# Fitting a helical minibinder to human Hikeshi

The site on human Hikeshi (HIKESHI) posed a mixed chemical problem. Its strands and loops placed greasy side chains beside acidic ones and exposed backbone groups, so a binder had to cover nonpolar surface without leaving polar atoms stranded. An 83-residue minibinder was varied against it, with a script choosing the substitutions. All structures and binding effects here were computed, and would need confirming by experiment.

Target sequence: MFGCLVAGRLVQTAAQQVAEDKFVFDLPDYESINHVVVFMLGTIPFPEGMGGSVYFSYPDSNGMPVWQLLGFVTNGKPSAIFKISGLKSGEGSQHPFGAMNIVRTPSVAQIGISVELLDSMAQQTPVGNAAVSSVDSFTQFTQKMLDNFYNFASSFAVSQAQMTPSPSEMFIPANVVLKWYENFQRRLAQNPLFW

Starting binder: SVEELAEEIRLALEYVQRMYERAKKLLEQGDVEKALRRLQLAYKWAKIALERAQELGLTELIEEAQELIQQIEELMEKIRESQ

Modelled complex:
Amino acid sequence: MFGCLVAGRLVQTAAQQVAEDKFVFDLPDYESINHVVVFMLGTIPFPEGMGGSVYFSYPDSNGMPVWQLLGFVTNGKPSAIFKISGLKSGEGSQHPFGAMNIVRTPSVAQIGISVELLDSMAQQTPVGNAAVSSVDSFTQFTQKMLDNFYNFASSFAVSQAQMTPSPSEMFIPANVVLKWYENFQRRLAQNPLFW
Amino acid sequence: SVEELAEEIRLALEYVQRMYERAKKLLEQGDVEKALRRLQLAYKWAKIALERAQELGLTELIEEAQELIQQIEELMEKIRESQ
Repeated sequence: MFGCLVAGRLVQTAAQQVAEDKFVFDLPDYESINHVVVFMLGTIPFPEGMGGSVYFSYPDSNGMPVWQLLGFVTNGKPSAIFKISGLKSGEGSQHPFGAMNIVRTPSVAQIGISVELLDSMAQQTPVGNAAVSSVDSFTQFTQKMLDNFYNFASSFAVSQAQMTPSPSEMFIPANVVLKWYENFQRRLAQNPLFW
Repeated sequence: SVEELAEEIRLALEYVQRMYERAKKLLEQGDVEKALRRLQLAYKWAKIALERAQELGLTELIEEAQELIQQIEELMEKIRESQ
């Protein structure tokens, strides 16, 4: 169903269901986060005529939750990048999570996904500057994640002379990782939306 | 992998199960309209999960989805008969 990704962190794929139509991801150390990616995993889409309104919440200076509409994900646009660093100033709007008693740690922000009718979503207005949906921003974020993966994977490369023979073990030559990395970068440069 | 796809379907069925259980509690409290809305959403999600499990040949998940769908249909029919 849903996924949530922050650069340099493991992807979250098991949202907490807080109501029949509302799902939450926790974001610890939220002050260090500038962007968050919210996406559909791809096996289970939204029901026909429905989509997801995406909210961000953090405690204000008094420890009270502040919920802000970031934007939307739908079957037609199954992923979005949101800039959250500017939202930590306490701007809030009307939201479907306001009547819910959601338990959380005071230092932890949340991403909320409300499954709603597309017609209802069309009447909502995201907070200003929350959505970062330009191709350049997504490409830049994706490039940083790929560079990180390549550098990490390359640190495990071993020469054939250093390996202990084991018939049950499989190894990936380091040049295979580089070839994949170069090919993926080329595809992004040709079509930043190929994913 | 098929294992990752199966895990996504399993998670969706867990959400459907919780929707069904909450709907039953609402009926016990006399809140028929809220219960029916939860059942209708649970039904839609369960049908999608069934279709995906069938496409992947995941027999255990097919059986789980069919059982949930039957339970939801039975409860919705009970509500219609009592109105």

In the starting model, two binder helices met the site. Helix 1 ran from the target's Thr43, past Met1 and Phe23, toward the acidic Glu20. Helix 2 reached from the target's Glu20 and Asp21 to the loop carrying Ile44, Pro45 and Pro47.

## 1. A12I+K44M

A12I+K44M sent predicted binding far below that of the starting design. The binder's Ala12 had nestled against target Met1 and Ile44, while its Lys44 lay against target Pro47. The mutant could not be placed reliably and was dropped. Isoleucine may have crowded a space suited to alanine, though neither substitution was tested alone.

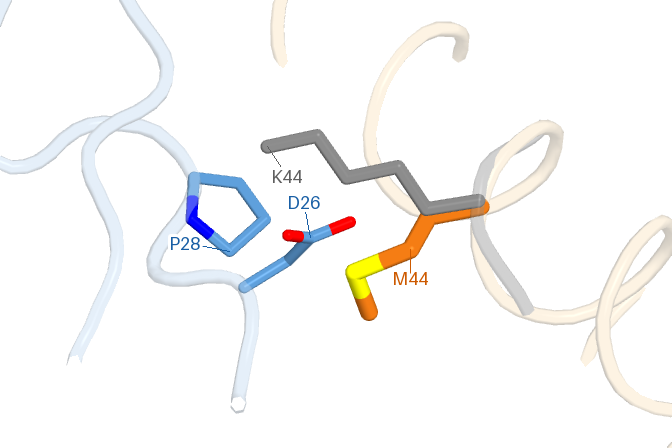
K44M near target Asp26 and Pro28, with the old binder laid onto the new pose, the old side chain gray, the new one orange and target residues blue. Here and below, any dashes link polar atoms that lie close in one sampled model; the text counts only contacts that most of the models share.

## 2. M19I+Q40R

It seemed that M19I+Q40R left predicted affinity higher, and this became the best design so far. On helix 1, Ile19 rested against target Glu20 just as methionine had. On helix 2, position 40 made no lasting target contact as either residue. The contacts did not explain the gain.

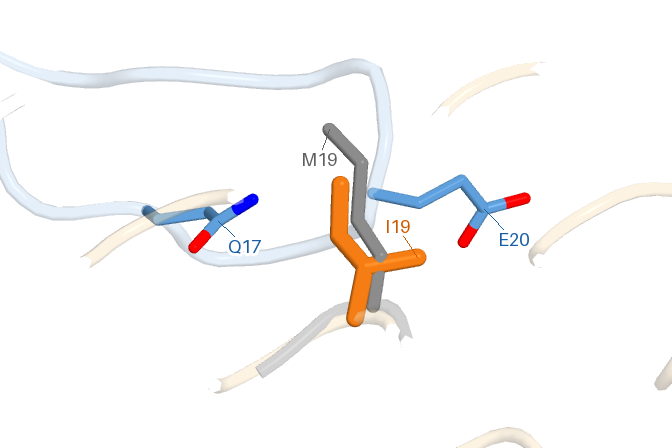
M19I beside target Gln17 and Glu20.

## 3. E8M+I19N+L41H

The computed effect of E8M+I19N+L41H on binding was severely detrimental. The binder's Glu8 had hydrogen-bonded to the backbone of target Met1, Thr43 and Ile44, and to the Thr43 side chain, a role methionine cannot fill. Binder Ile19 and Leu41, both against target Glu20 and the latter also against Asp21, turned polar at the same time. Any of these changes could have contributed, and the mutant, lacking a dependable pose, was discarded.

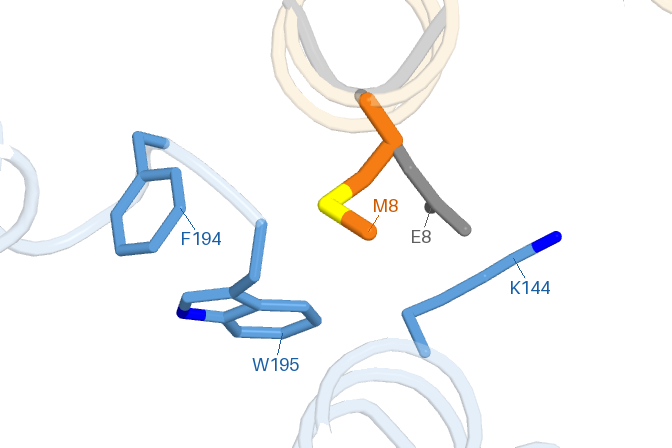
E8M near target Lys144, Phe194 and Trp195, with the old binder laid onto the new pose.

## 4. E8N+I48S+R52H

The binding prediction for E8N+I48S+R52H was a large loss, and the mutant was set aside. All three original residues had held the same target loop: Glu8 through its hydrogen bonds, Ile48 against target Ile44, Pro45 and Pro47, and Arg52 through a bond to the backbone of target Thr43. The shorter replacements plausibly fell short of these partners, but the new pose was too uncertain to tell.

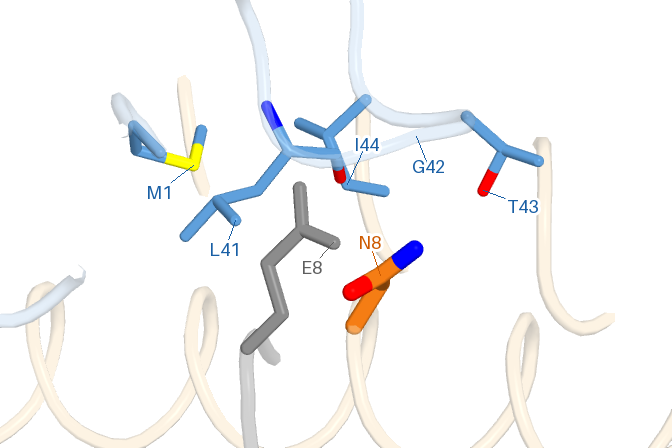
E8N with target Met1, Leu41, Gly42, Thr43 and Ile44.

## 5. R22Y+R40Q

With R22Y+R40Q installed, the design was predicted to be an inferior binder and was not kept. The binder's Tyr22 reached target Glu20, where Arg22 had lacked a consistent partner, and position 40 stayed out of contact. Meanwhile binder Leu41 lost target Glu20, and binder Ile48 lost target Pro47. The new aromatic contact may have come at the expense of helix 2 packing.

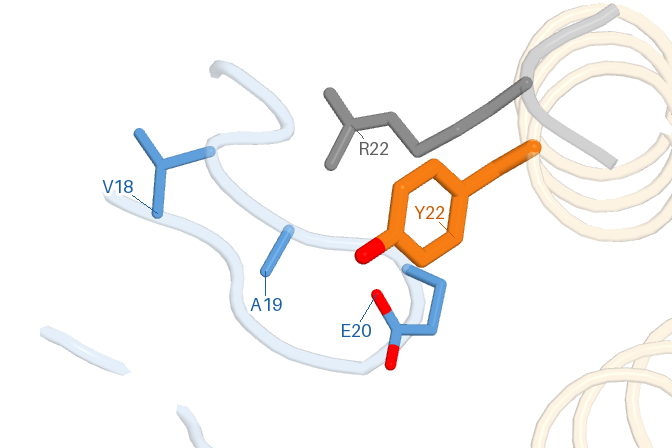
R22Y beside target Val18, Ala19 and Glu20.

## 6. L11R+V16A+R38A+R40Q

L11R+V16A+R38A+R40Q was tried, and modelled binding rose, so all four were carried forward. The binder's Arg11 kept leucine's contact with target Ala14, and positions 16 and 40 remained without a regular target partner. Shortening binder Arg38 to alanine removed its packing and salt bridge with target Glu20. That bridge was apparently dispensable here, although the contacts gave no reason for the improvement.

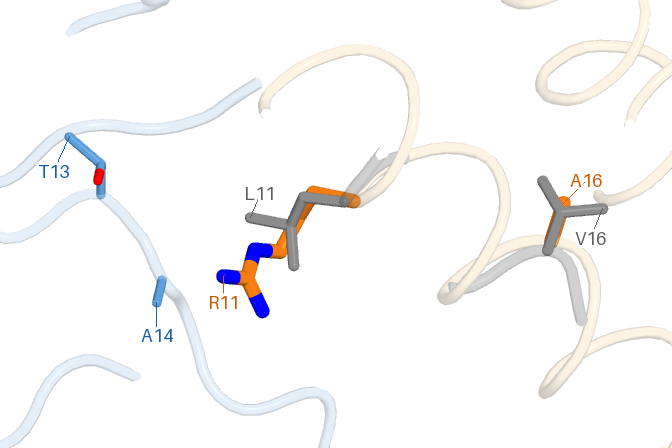
L11R and V16A, with target Thr13 and Ala14.

## 7. A16V+I19H

A16V+I19H took predicted binding sharply down from the best design so far, which stayed in place. Binder Ala16 had made no sustained target contact, Ile19 had leaned on target Glu20, and the mutant found no convincing pose. Earlier designs had docked with Val16, so suspicion fell more on the polar histidine ring, in a spot previously filled by methionine or isoleucine.

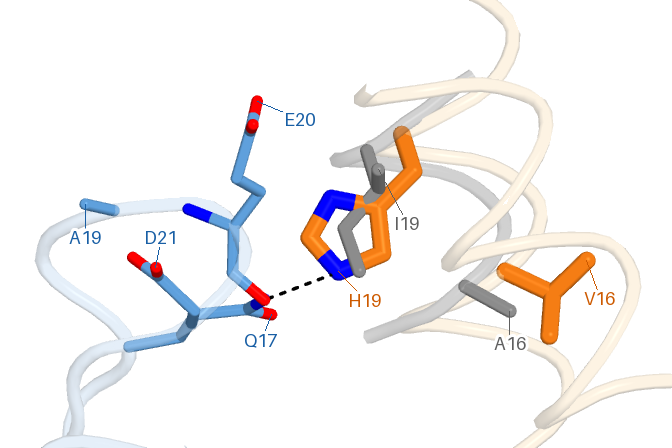
I19H and A16V, with target Gln17, Ala19, Glu20 and Asp21.

## 8. A16L

A16L appeared to leave computed affinity far higher, making this the best design so far. Neither alanine nor leucine at this helix 1 position consistently touched the target, yet the contacts of helix 2 changed. Binder Trp45 gained target Phe23 and a hydrogen bond to the backbone of target Pro45, and binder Ala38 met target Glu20. In exchange, Trp45 and binder Ile48 left target Ile44, and Ile48 also left target Pro47.

This gain belonged to a single substitution. Leucine may have altered packing within the binder, presenting the tryptophan so that both its ring and its NH group found partners.

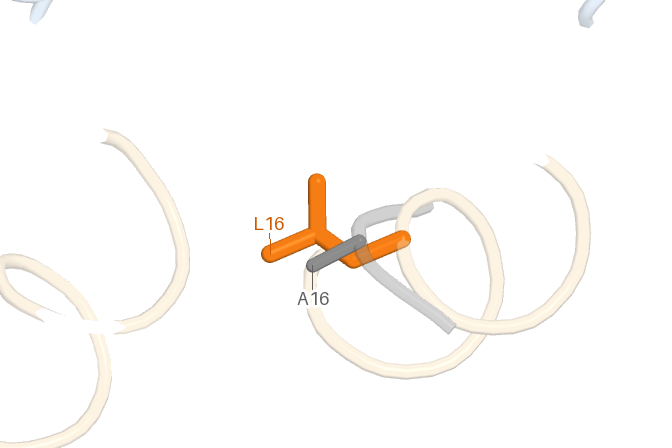
A16L, with no target residue close enough to be drawn.

## 9. L16V+L41Q

The predicted effect of L16V+L41Q on binding was strongly detrimental, and both were rejected. Binder Leu41 had lain against target Asp21 and Met50, while Leu16 sat outside the interface. No trustworthy pose remained. Glutamine's amide was probably a poor partner for methionine, but the mutant also surrendered the leucine that had just helped.

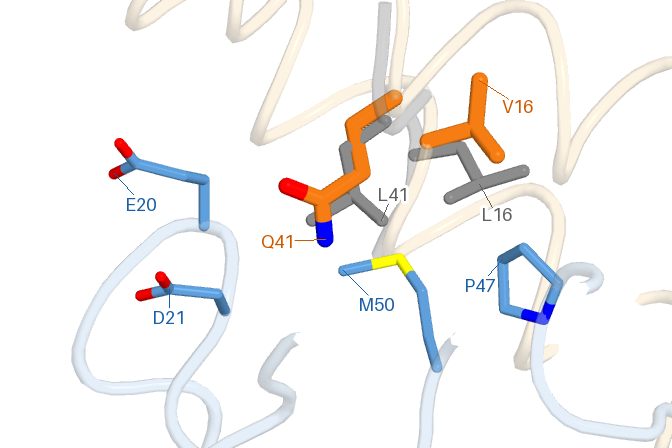
L41Q and L16V, with target Glu20, Asp21, Pro47 and Met50.

## 10. E7Y+L16V

The computed binding call for E7Y+L16V was a loss, so the binder kept Glu7 and Leu16. Tyr7 only grazed target Thr13 and Ala14, where glutamate had held nothing, and Val16 stayed off the target. Binder Ile48 regained target Ile44, but binder Tyr15 lost its backbone hydrogen bond to target Gln17. Giving up Leu16 was again a plausible cause, though not an isolated one.

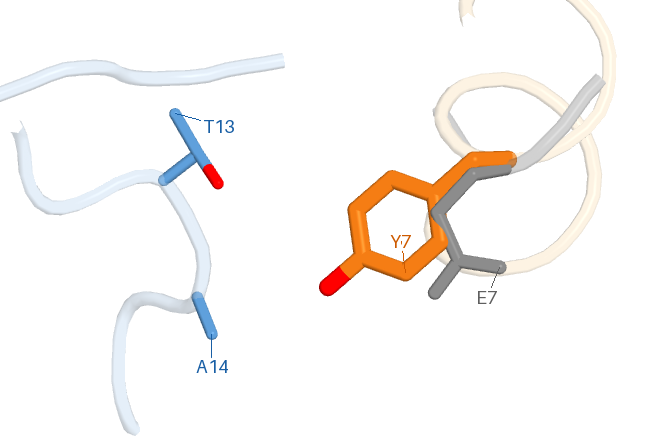
E7Y beside target Thr13 and Ala14.

## 11. W45R+R52T

With W45R+R52T in place, the design was expected to be a far inferior binder and went no further. Binder Trp45 had touched target Met1, Phe23, Pro47 and Val115 and bonded to the Pro45 backbone. Binder Arg52 had bonded to the backbone of target Thr43 and lain along Thr43 and Ile44. The mutant had no well-defined placement, perhaps because a charge suited that greasy patch poorly and threonine lacked arginine's reach.

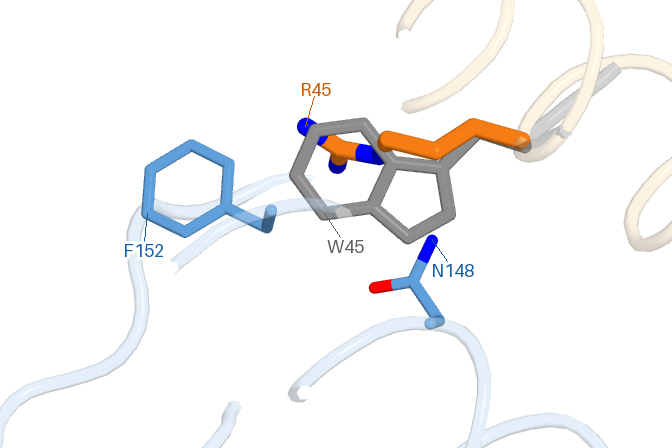
W45R near target Asn148 and Phe152, with the old binder laid onto the new pose.

## 12. E4L+R11M+L16I+L26R+K34R

E4L+R11M+L16I+L26R+K34R was tried, and binding rose slightly in the model, enough to carry all five forward. Binder Met11 touched target Thr13 as well as Ala14, which arginine had already reached. Binder Arg26 formed a salt bridge with target Glu20, where leucine had made no stable contact. Positions 4, 16 and 34 still had no regular target partner.

The binder's unchanged Arg22 also settled against target Ala19 and Glu20 and bonded to the Gln17 backbone. Fuller engagement of helix 1 may explain the small gain, but no single substitution could claim it.

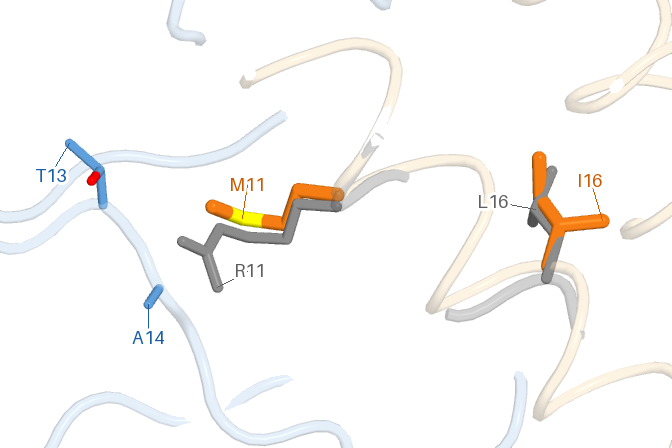
R11M and L16I, with target Thr13 and Ala14.

## 13. L4E+M11Y

L4E+M11Y brought predicted binding down from the best design so far, and neither was retained. Position 4 remained out of contact, while Tyr11 lost methionine's hold on target Thr13 and Ala14. Binder Glu8 lost its bond to the target's Met1 backbone and its packing with Ile44, and binder Ala12 slipped off Met1. A rigid ring may have fitted this edge less easily than leucine, arginine or methionine.

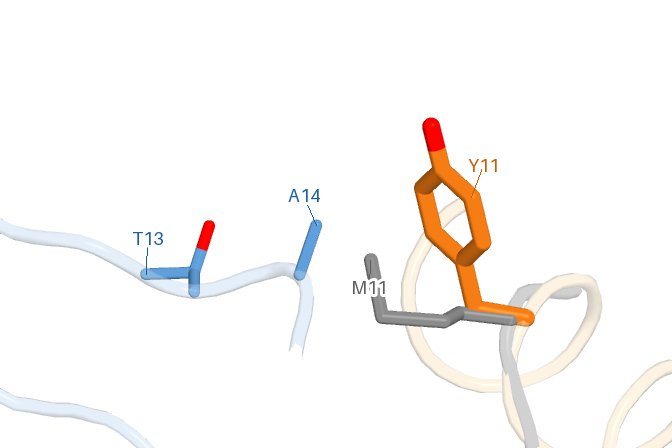
M11Y beside target Thr13 and Ala14.

## 14. I48L+A49L

It seemed that I48L+A49L left modelled affinity lower, and the pair was dropped. Binder Leu48 kept target Pro45 but lost Ile44, while binder Leu49 pressed against that same isoleucine, which alanine had only brushed. Binder Ile16 gained target Met1. However, binder Glu8 lost its hydrogen bonds to the backbone of target Met1, Thr43 and Ile44. The added bulk may have displaced the loop relative to helix 1, trading well-aligned bonds for greasy contact.

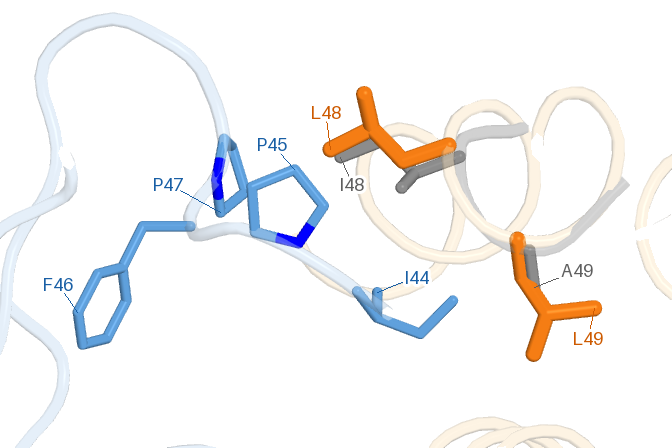
I48L and A49L, with target Ile44, Pro45, Phe46 and Pro47.

## The final design and what Hikeshi wanted

Mutant 12 was the overall best, with a confidently modelled interface and predicted binding far better than at the start. Its net substitutions were E4L+L11M+V16I+M19I+L26R+K34R+R38A.

Final binder: SVELLAEEIRMALEYIQRIYERAKKRLEQGDVERALRALQLAYKWAKIALERAQELGLTELIEEAQELIQQIEELMEKIRESQ

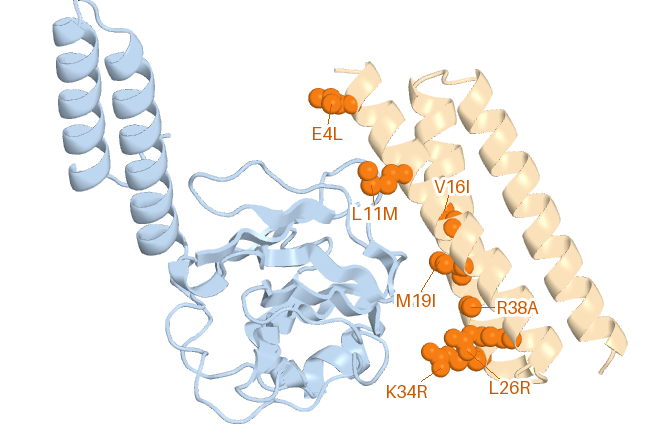
The whole final complex, with the target pale blue, the binder pale orange and side chains that differ from the start as orange spheres.

The predictions favored a binder with two anchors: a glutamate at position 8 bonding to the backbone of target Met1, Thr43 and Ile44, and a tryptophan at 45 covering target Met1, Phe23, Pro47 and Val115. Around them, the preferred binders kept a small Ala12, an aromatic Tyr15, aliphatic Ile19, Leu41 and Ile48, and a long Arg52 reaching the target backbone. A flexible side chain suited binder position 11, and a salt bridge to target Glu20 appeared optional.

The clearest lesson lay just off the interface, where leucine at binder position 16 was strongly favored over alanine, and isoleucine served in the final design. Other preferences were inferred from combined substitutions and were less certain. With that caveat, the predictions argued against replacing either anchor, putting polar residues at binder positions 19, 41 or 48, placing a ring at 11, or adding bulk at 12 or 49.